# Mutating an antibody Fv against Mini-ribonuclease 3

The target was Mini-ribonuclease 3 from Bacillota: MNRDAFPNGQLPGSLELAYLGDTLWDLMVRTRLVRKGGRMRDLHRAAVKQVCAKAQSDALARIEAALTEEESAVVRRARNAKQTPPRNADPGDYHRATALEALVGWLYLNGQTARMDELMNAALPEEK

The starting Fv, numbered sequentially along each chain: VH: QITLKESGPTLVKPTQTLTLTCTVSGFSLTKYGVHWIRQPPGKALEWLGVIWSDGDKRYNAAFMSRLTITKDNSKNQVVLTMNNMDPVDTATYYCARISSGGNGFAYWGQGTLVTVSS VL: DIQMTQSPSSLSASVGDRVTITCKASQDISSLLAWYQQKPGKAPKLLIYDASKLQTGVPDRFSGSGYGTDFTFTISSLQPEDIATYFCQQRLSYPLTFGQGTKLEIK

The predicted pose of the binder on its target:
């Protein structure tokens, strides 16, 4: 899917980008875990840990300096987007998680899947 | 042609406030952020902070309590203010911009040596 | 903060020699490393970004490699104009951090 599928070729707003990016990040994390292998119970538990708001917040913080000017602008716009975090969530983590998801959605709609992989690999360092 | 140039005082007394101006040409401050980086004599470069195209900022925590970066887009100027200068702050101060396509500092000012002494 | 450690701190070589400088990051930085050249009294010049990609206008005798924590910078055939200090920089996380530099001299 690319930006030509949207009216006037304009990309959706930050929250809509994060809506798409939530699914994409989850897919990318699970794909990485399947390639690594292991028992399905362990893969599920690892995926849940890596897709929560805190983990996404940490992932964004880790790669923040690696972003281009345009990518950084997407992140900052999404972090500042008006939304009400769940009562049990740290507000800062929730906003940063939304920003990571918006970045992923933005890259996807621009057809930059190789860049998505680069950033995910940098954001999630390898474990044993 | 993309250029950056630092200007300001070259000698500052301890406890005084340093103000440096980076004047840019060949690109818009509404499109690119500008970073401040310093180099003490004979030592490694130290990143101080950035002001992005939208006016948001990030500071190195080591300097955060006494560092302010501002800009004026219409004047093509980015201003570094550092309070409470000390002799250990003696350094060459640079402003710099990242490449359009890469993730490195492709454009640097010539630098200005600031000496902090009585 | 991510610490960048270079070796050697200084190096003396002859024109035509192959020169190798290493840089080690205190954490995995993927390929997010740049190499700079700095001549006395001058601003740094970007040579290599993303560990191995040559900046436009840089001679191809300069190269880089590495991933994760261990990186190598190479000059395939040293030229007289290559006298400078060379240093690495990580671009993964703020604050941006630089290696202490390697001073290269001609014998």
């Amino acid at each position: 899917m690319n930006r030509d599928a949207f009216p006037n070729g304009q990309l959706p707003g930050s929250l809509e980008l994060a809506y798409l990016g939530d699914t994409l990040w989850d897919l990318m994390v699970r794909t990485r875990l399947v390639r690594k292998g292991g028992r399905m119970r362990d893969l599920h538990r690892a995926a849940v840990k890596q897709v929560c708001a805190k983990a996404q917040s940490d992932a964004l913080a880790r790669i923040e300096a690696a972003l281009t000017e345009e990518e950084s602008a997407v992140v900052r716009r999404a972090r500042n987007a008006k939304q009400t975090p769940p009562r049990n969530a740290d507000p800062g983590d929730y906003h940063r998680a939304t920003a990571l998801e918006a970045l992923v959605g933005w890259l996807y709609l621009n057809g930059q899947t190789a860049r998505m992989d680069e950033l995910m690999n940098a954001a999630l360092p390898e474990e044993k | 042609q993309i250029t950056l140039k630092e200007s300001g005082p070259t000698l500052v007394k301890p406890t005084q406030t340093l103000t440096l101006t980076c004047t840019v040409s060949g690109f818009s401050l509404t499109k690119y952020g500008v970073h401040w980086i310093r180099q003490p004599p004979g030592k490694a470069l130290e990143w101080l902070g950035v002001i992005w195209s939208d006016g948001d900022k990030r500071y190195n925590a080591a300097f955060m309590s006494r560092l302010t970066i501002t800009k004026d887009n219409s004047k093509n100027q980015v201003v570094l203010t550092m309070n409470n200068m000390d002799p250990v702050d003696t350094a060459t101060y640079y402003c710099a911009r990242i490449s359009s396509g890469g993730n490195g500092f492709a454009y640097w000012g010539q630098g200005t040596l600031v000496t902090v002494s009585s | 903060d991510i610490q960048m450690t270079q070796s050697p701190s200084s190096l003396s070589a002859s024109v035509g020699d192959r020169v190798t400088i290493t840089c080690k990051a205190s954490q995995d930085i993927s390929s997010l490393l740049a190499w700079y050249q700095q001549k006395p009294g001058k601003a740094p010049k970007l040579l290599i970004y993303d560990a191995s990609k040559l900046q436009t206008g840089v001679p191809d005798r300069f190269s880089g490699s590495g991933y994760g924590t261990d990186f190598t910078f190479t000059i395939s055939s040293l030229q007289p104009e290559d006298i400078a200090t060379y240093f690495c920089q990580q671009r993964l996380s703020y604050p941006l951090t630089f290696g202490q530099g390697t001073k290269l001299e001609i014998k």

All structures and binding outcomes here were predicted by computation, not measured.

## 1. Heavy-chain Y32K and light-chain L92Y

Against the parent sequence, the Y32K/L92Y mutant lost heavily on predicted affinity. Heavy-chain Tyr32 had rested against target Glu69, while light-chain Leu92 had packed against target Arg62 and Ile63 and shared a backbone hydrogen bond with Ala65. The mutant could not be placed reliably, so its contacts were unknown.

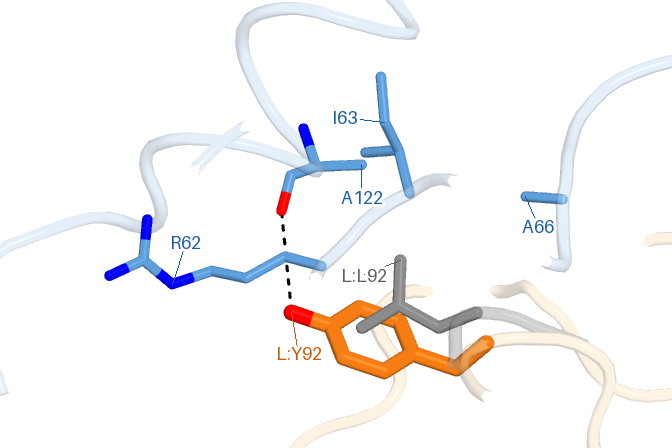
Light-chain L92Y, with the old side chain gray, the new one orange, and target Arg62, Ile63, Ala66 and Ala122 blue. Here and below, any dashes link polar atoms that lie close in one sampled model; the discussion ignores those that don't recur across predictions.

## 2. Heavy-chain W52L and S53K

In a word, predicted binding with W52L and S53K was worse. Heavy-chain Leu52 lost the tryptophan's packing against target Arg76, and Lys53 only grazed target Glu69. Among other shifts, heavy-chain Gly33 lost its backbone hydrogen bond to Glu69, although light-chain Ser31 gained a bond to target Glu118. Removing the aromatic ring plausibly contributed.

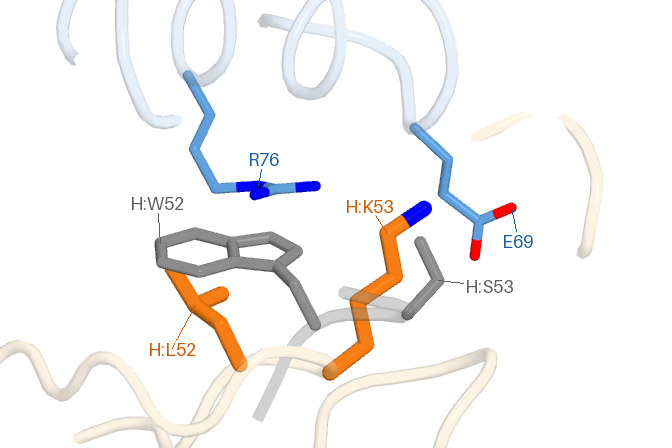
Heavy-chain W52L and S53K with target Glu69 and Arg76.

## 3. Heavy-chain S53G and D54G, light-chain D28E

With S53G, D54G and D28E, modelled binding deteriorated sharply relative to the parent sequence. Heavy-chain Asp54 had formed a salt bridge with target Arg76, which glycine cannot do, and adjacent glycines may have loosened the loop. No dependable complex emerged to check either idea.

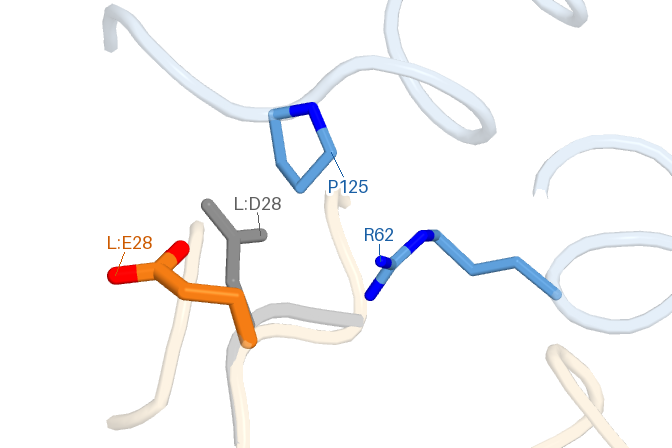
Light-chain D28E with target Arg62 and Pro125.

## 4. Light-chain D28E

The predicted interaction suffered with D28E alone. Light-chain Asp28 had made a backbone hydrogen bond to target Arg62, whereas Glu28 held no lasting contact. Since the charge was unchanged, the longer side chain probably fitted less well.

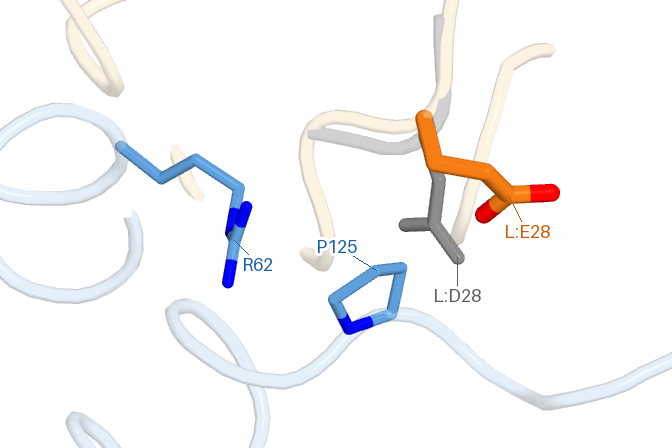
Light-chain D28E beside target Arg62 and Pro125.

## 5. Heavy-chain G33Y and light-chain L92Q

G33Y and L92Q were predicted to destabilize the complex greatly, leaving its geometry uncertain. The backbone of heavy-chain Gly33 had bonded to target Glu69, an approach that a bulky tyrosine might obstruct. Light-chain Gln92 also put a polar amide where leucine had met target Arg62 and Ile63.

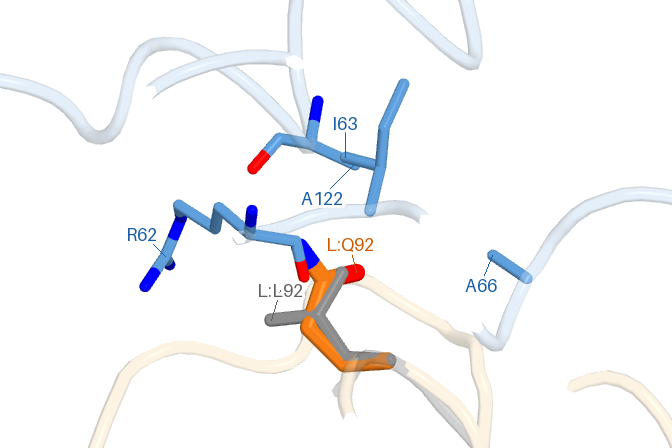
Light-chain L92Q, overlaid on the parent's pose, with target Arg62, Ile63, Ala66 and Ala122.

## 6. Heavy-chain I98L and light-chain S93D

The I98L/S93D mutant fell far behind the parent sequence on predicted affinity. Heavy-chain Ile98 had only brushed target Glu69, while light-chain Ser93 had hydrogen-bonded to the backbone of target Arg62. Aspartate lacks serine's hydroxyl donor, but without a credible structure this explanation remained tentative.

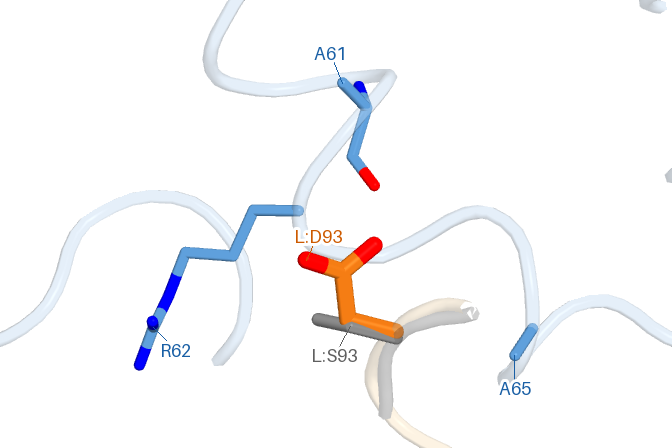
Light-chain S93D, overlaid on the parent's pose, with target Ala61, Arg62 and Ala65.

## 7. Heavy-chain Y32F and light-chain D28Y

The computed verdict on Y32F with D28Y was far worse. Heavy-chain Tyr32, beside target Glu69, lost its hydroxyl, and light-chain Asp28, beside target Arg62, gave way to a large neutral ring. The binding mode was unresolved, and neither mutation could be singled out.

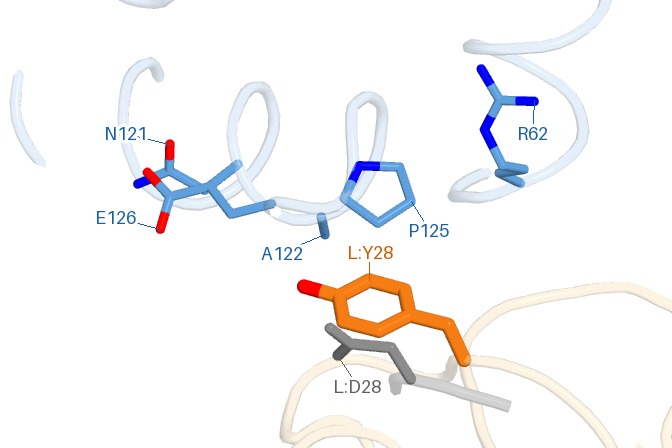
Light-chain D28Y with target Arg62, Asn121, Ala122, Pro125 and Glu126.

## 8. Light-chain R91Y and Y94F

With R91Y and Y94F, predicted binding improved, and both entered the parent sequence. Light-chain Tyr91 kept the backbone hydrogen bond with target Ala66 but lost arginine's bond to the Ala65 backbone. Light-chain Phe94 lay against target Glu64 and Ala65, as tyrosine had. These contacts did not explain the gain.

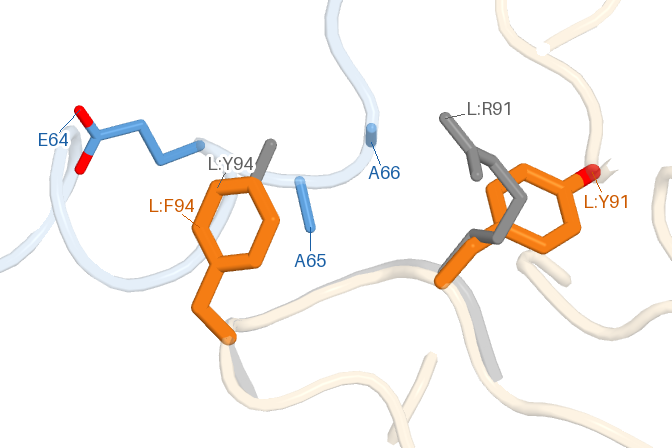
Light-chain R91Y and Y94F with target Glu64, Ala65 and Ala66.

## 9. Heavy-chain S53K and light-chain L92R

The modelled interaction suffered badly with S53K and L92R, and no trustworthy arrangement was found. In the new parent sequence, heavy-chain Ser53 had made a backbone hydrogen bond to target Glu69. Light-chain Arg92 would have brought positive charge beside target Arg62, possibly replacing packing with repulsion.

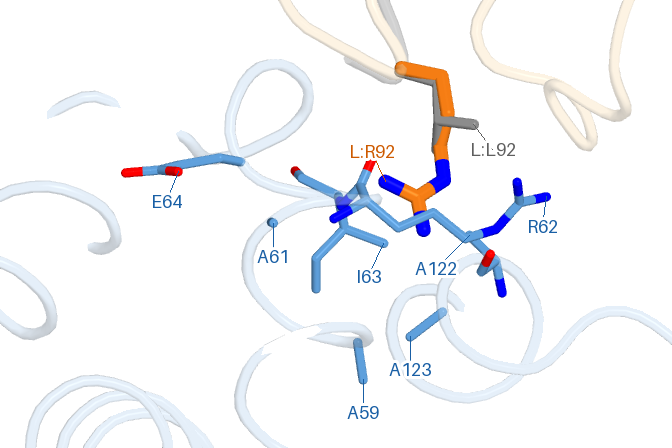
Light-chain L92R, overlaid on the parent's pose, with target residues including Arg62, Ile63 and Ala122.

## 10. Heavy-chain Y32H, S53K and D54S

Y32H, S53K and D54S strongly destabilized the predicted complex. Heavy-chain Tyr32 and Ser53 had both contacted target Glu69, and a neutral Ser54 could not reproduce the salt bridge to target Arg76. Both sites may have been disturbed, though the mutant's placement was too uncertain to tell.

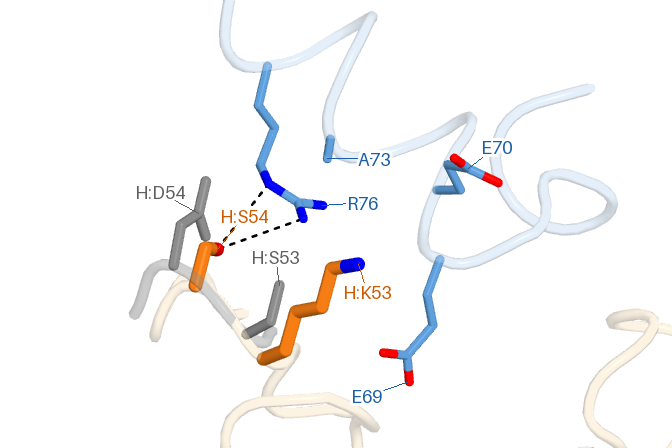
Heavy-chain S53K and D54S with target Glu69, Glu70, Ala73 and Arg76.

## 11. Heavy-chain R58K, light-chain S31R and S52N

Against the parent sequence, the R58K/S31R/S52N mutant lost by a wide margin on predicted affinity. Heavy-chain Lys58 dropped arginine's salt bridge to target Glu64, perhaps for lack of reach. Light-chain Arg31 gained a bridge to target Glu118, while Asn52, like the serine before it, made no persistent contact. The new ion pair apparently did not compensate.

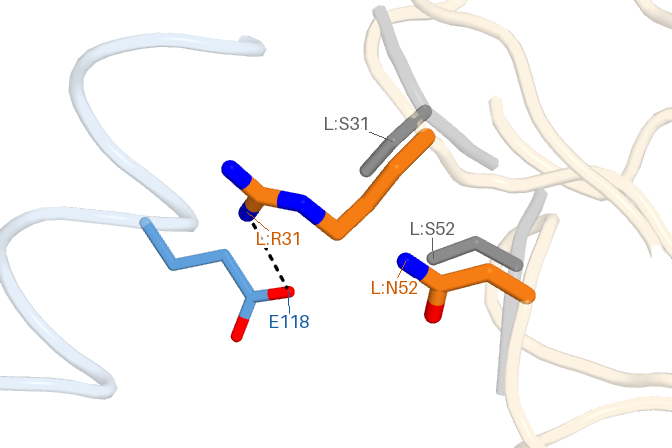
Light-chain S31R and S52N with target Glu118.

## 12. Heavy-chain G33S

In a word, predicted binding with G33S was better, and the mutation was carried forward. Heavy-chain Ser33 retained the backbone hydrogen bond to target Glu69 and added a side-chain bond to it. Heavy-chain Ile98 also settled against Glu69, and light-chain Asp28 against target Pro125. Serine seemed small enough to offer the carboxylate a donor without crowding it.

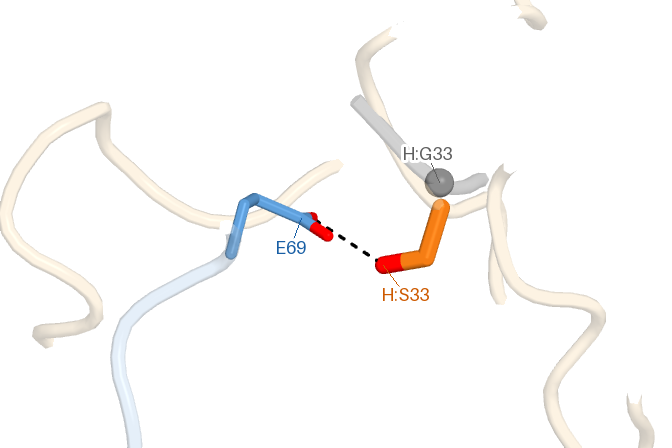
Heavy-chain G33S with target Glu69.

## 13. Heavy-chain I98N, light-chain L92Y and F94Y

With I98N, L92Y and F94Y, computed binding deteriorated steeply. Heavy-chain Asn98 scarcely reached target Glu69. Light-chain Tyr92 still met target Arg62 and bonded to the Ala122 backbone, but lost Ile63 packing and the backbone bonds with Ala65 and Ala66. Light-chain Asp28 and Ser93 lost their bonds to Arg62, while Tyr94 kept phenylalanine's contacts. The larger residue at 92 may have displaced its loop.

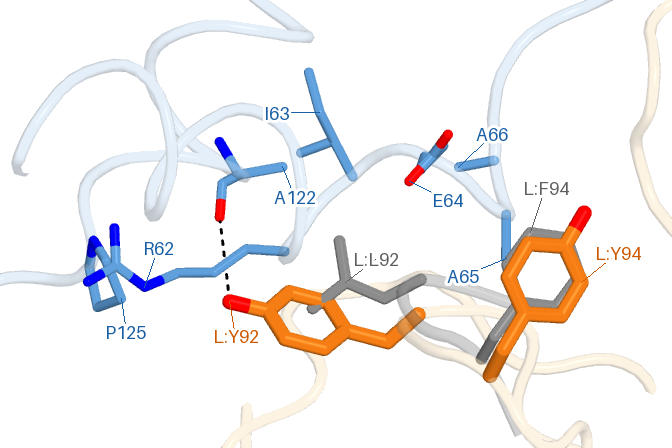
Light-chain L92Y and F94Y with target Arg62 through Ala66, Ala122 and Pro125.

## 14. Heavy-chain Y32H and W52Q, light-chain L92F

The predicted interaction suffered severely with Y32H, W52Q and L92F. The replaced residues had packed against target Glu69, Arg76 and the Arg62/Ile63 pair, respectively. With no convincing model of the mutant complex, the loss could not be apportioned.

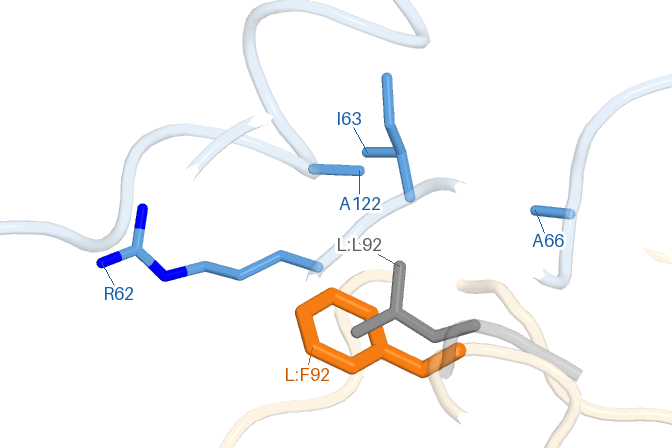
Light-chain L92F with target Arg62, Ile63, Ala66 and Ala122.

## 15. Heavy-chain W52D

W52D was predicted to destabilize the complex greatly. Heavy-chain Asp52 formed a salt bridge with target Arg76 in place of tryptophan's packing, and light-chain Leu92 lost its backbone bond with target Ala65. Because heavy-chain Asp54 and Asp56 already lay beside Arg76, a broad aromatic face was probably worth more than another negative charge.

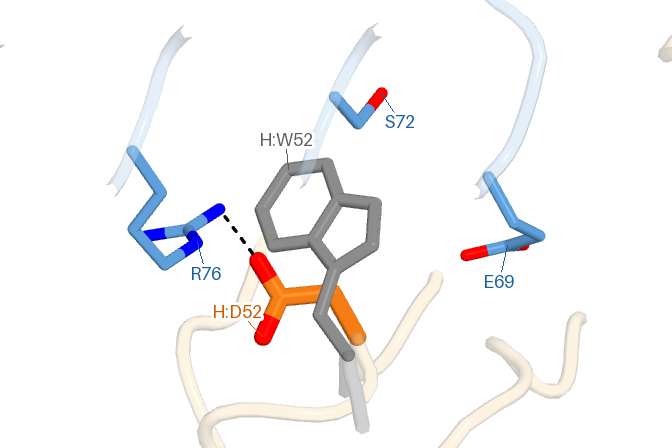
Heavy-chain W52D with target Glu69, Ser72 and Arg76.

## 16. Heavy-chain S99T, light-chain L32F and L96V

The S99T/L32F/L96V mutant beat the parent sequence on predicted affinity, and all three mutations were kept. Light-chain Phe32 extended leucine's contact with target Ala66 to Glu118 and Ala122. Heavy-chain Thr99 still made no stable contact, and light-chain Val96 only skimmed target Ala65. Light-chain Leu92 gained a backbone bond with target Glu64, while light-chain Asp28 and Ser30 lost their contacts. The ring's wider coverage was a plausible cause, but L32F was never tested alone.

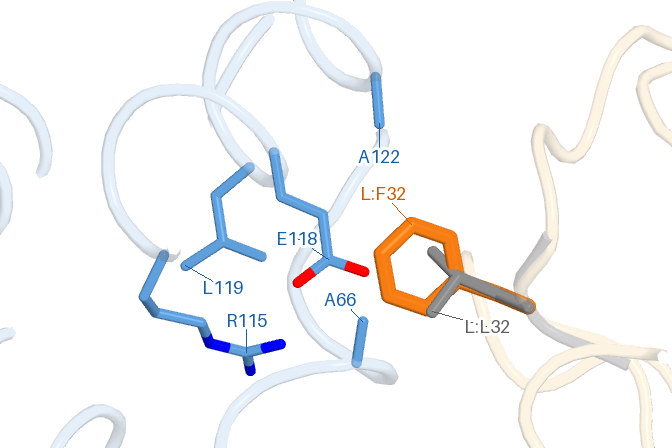
Light-chain L32F with target Ala66, Arg115, Glu118, Leu119 and Ala122.

## What the predictions favored

The best design combined heavy-chain G33S and S99T with light-chain L32F, R91Y, Y94F and L96V. It had a confidently modelled interface and was predicted to bind far better than the starting Fv.

Its sequence: VH: QITLKESGPTLVKPTQTLTLTCTVSGFSLTKYSVHWIRQPPGKALEWLGVIWSDGDKRYNAAFMSRLTITKDNSKNQVVLTMNNMDPVDTATYYCARITSGGNGFAYWGQGTLVTVSS VL: DIQMTQSPSSLSASVGDRVTITCKASQDISSFLAWYQQKPGKAPKLLIYDASKLQTGVPDRFSGSGYGTDFTFTISSLQPEDIATYFCQQYLSFPVTFGQGTKLEIK

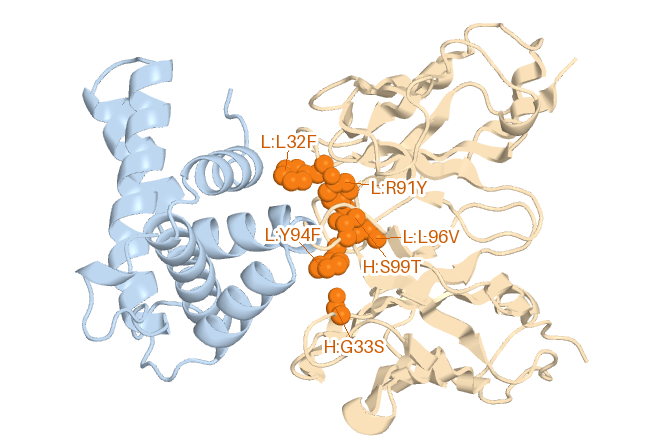
The final complex, with the target pale blue, the binder pale orange and side chains that differ from the start as orange spheres.

On the heavy chain, the predictions favored a small hydrogen-bond donor at 33 for target Glu69, flanked by Tyr32 and Ile98. They favored tryptophan at 52 against target Arg76, aspartates at 54 and 56 for target Arg76 and Arg79, and arginine at 58 for target Glu64.

On the light chain, they favored leucine at 92 against target Arg62 and Ile63, serine at 93, and backbone pairing of 91 and 92 with target Glu64 through Ala66. Aromatic residues at 32, 91 and 94 were favored too, although tested only in combinations.

The predictions argued against an acid at heavy-chain 52 or a longer acid at light-chain 28. Every mutant that replaced light-chain Leu92 or heavy-chain Tyr32, Ser53 or Asp54 also fared worse, though always alongside other mutations. New salt bridges did not pay when established contacts were lost.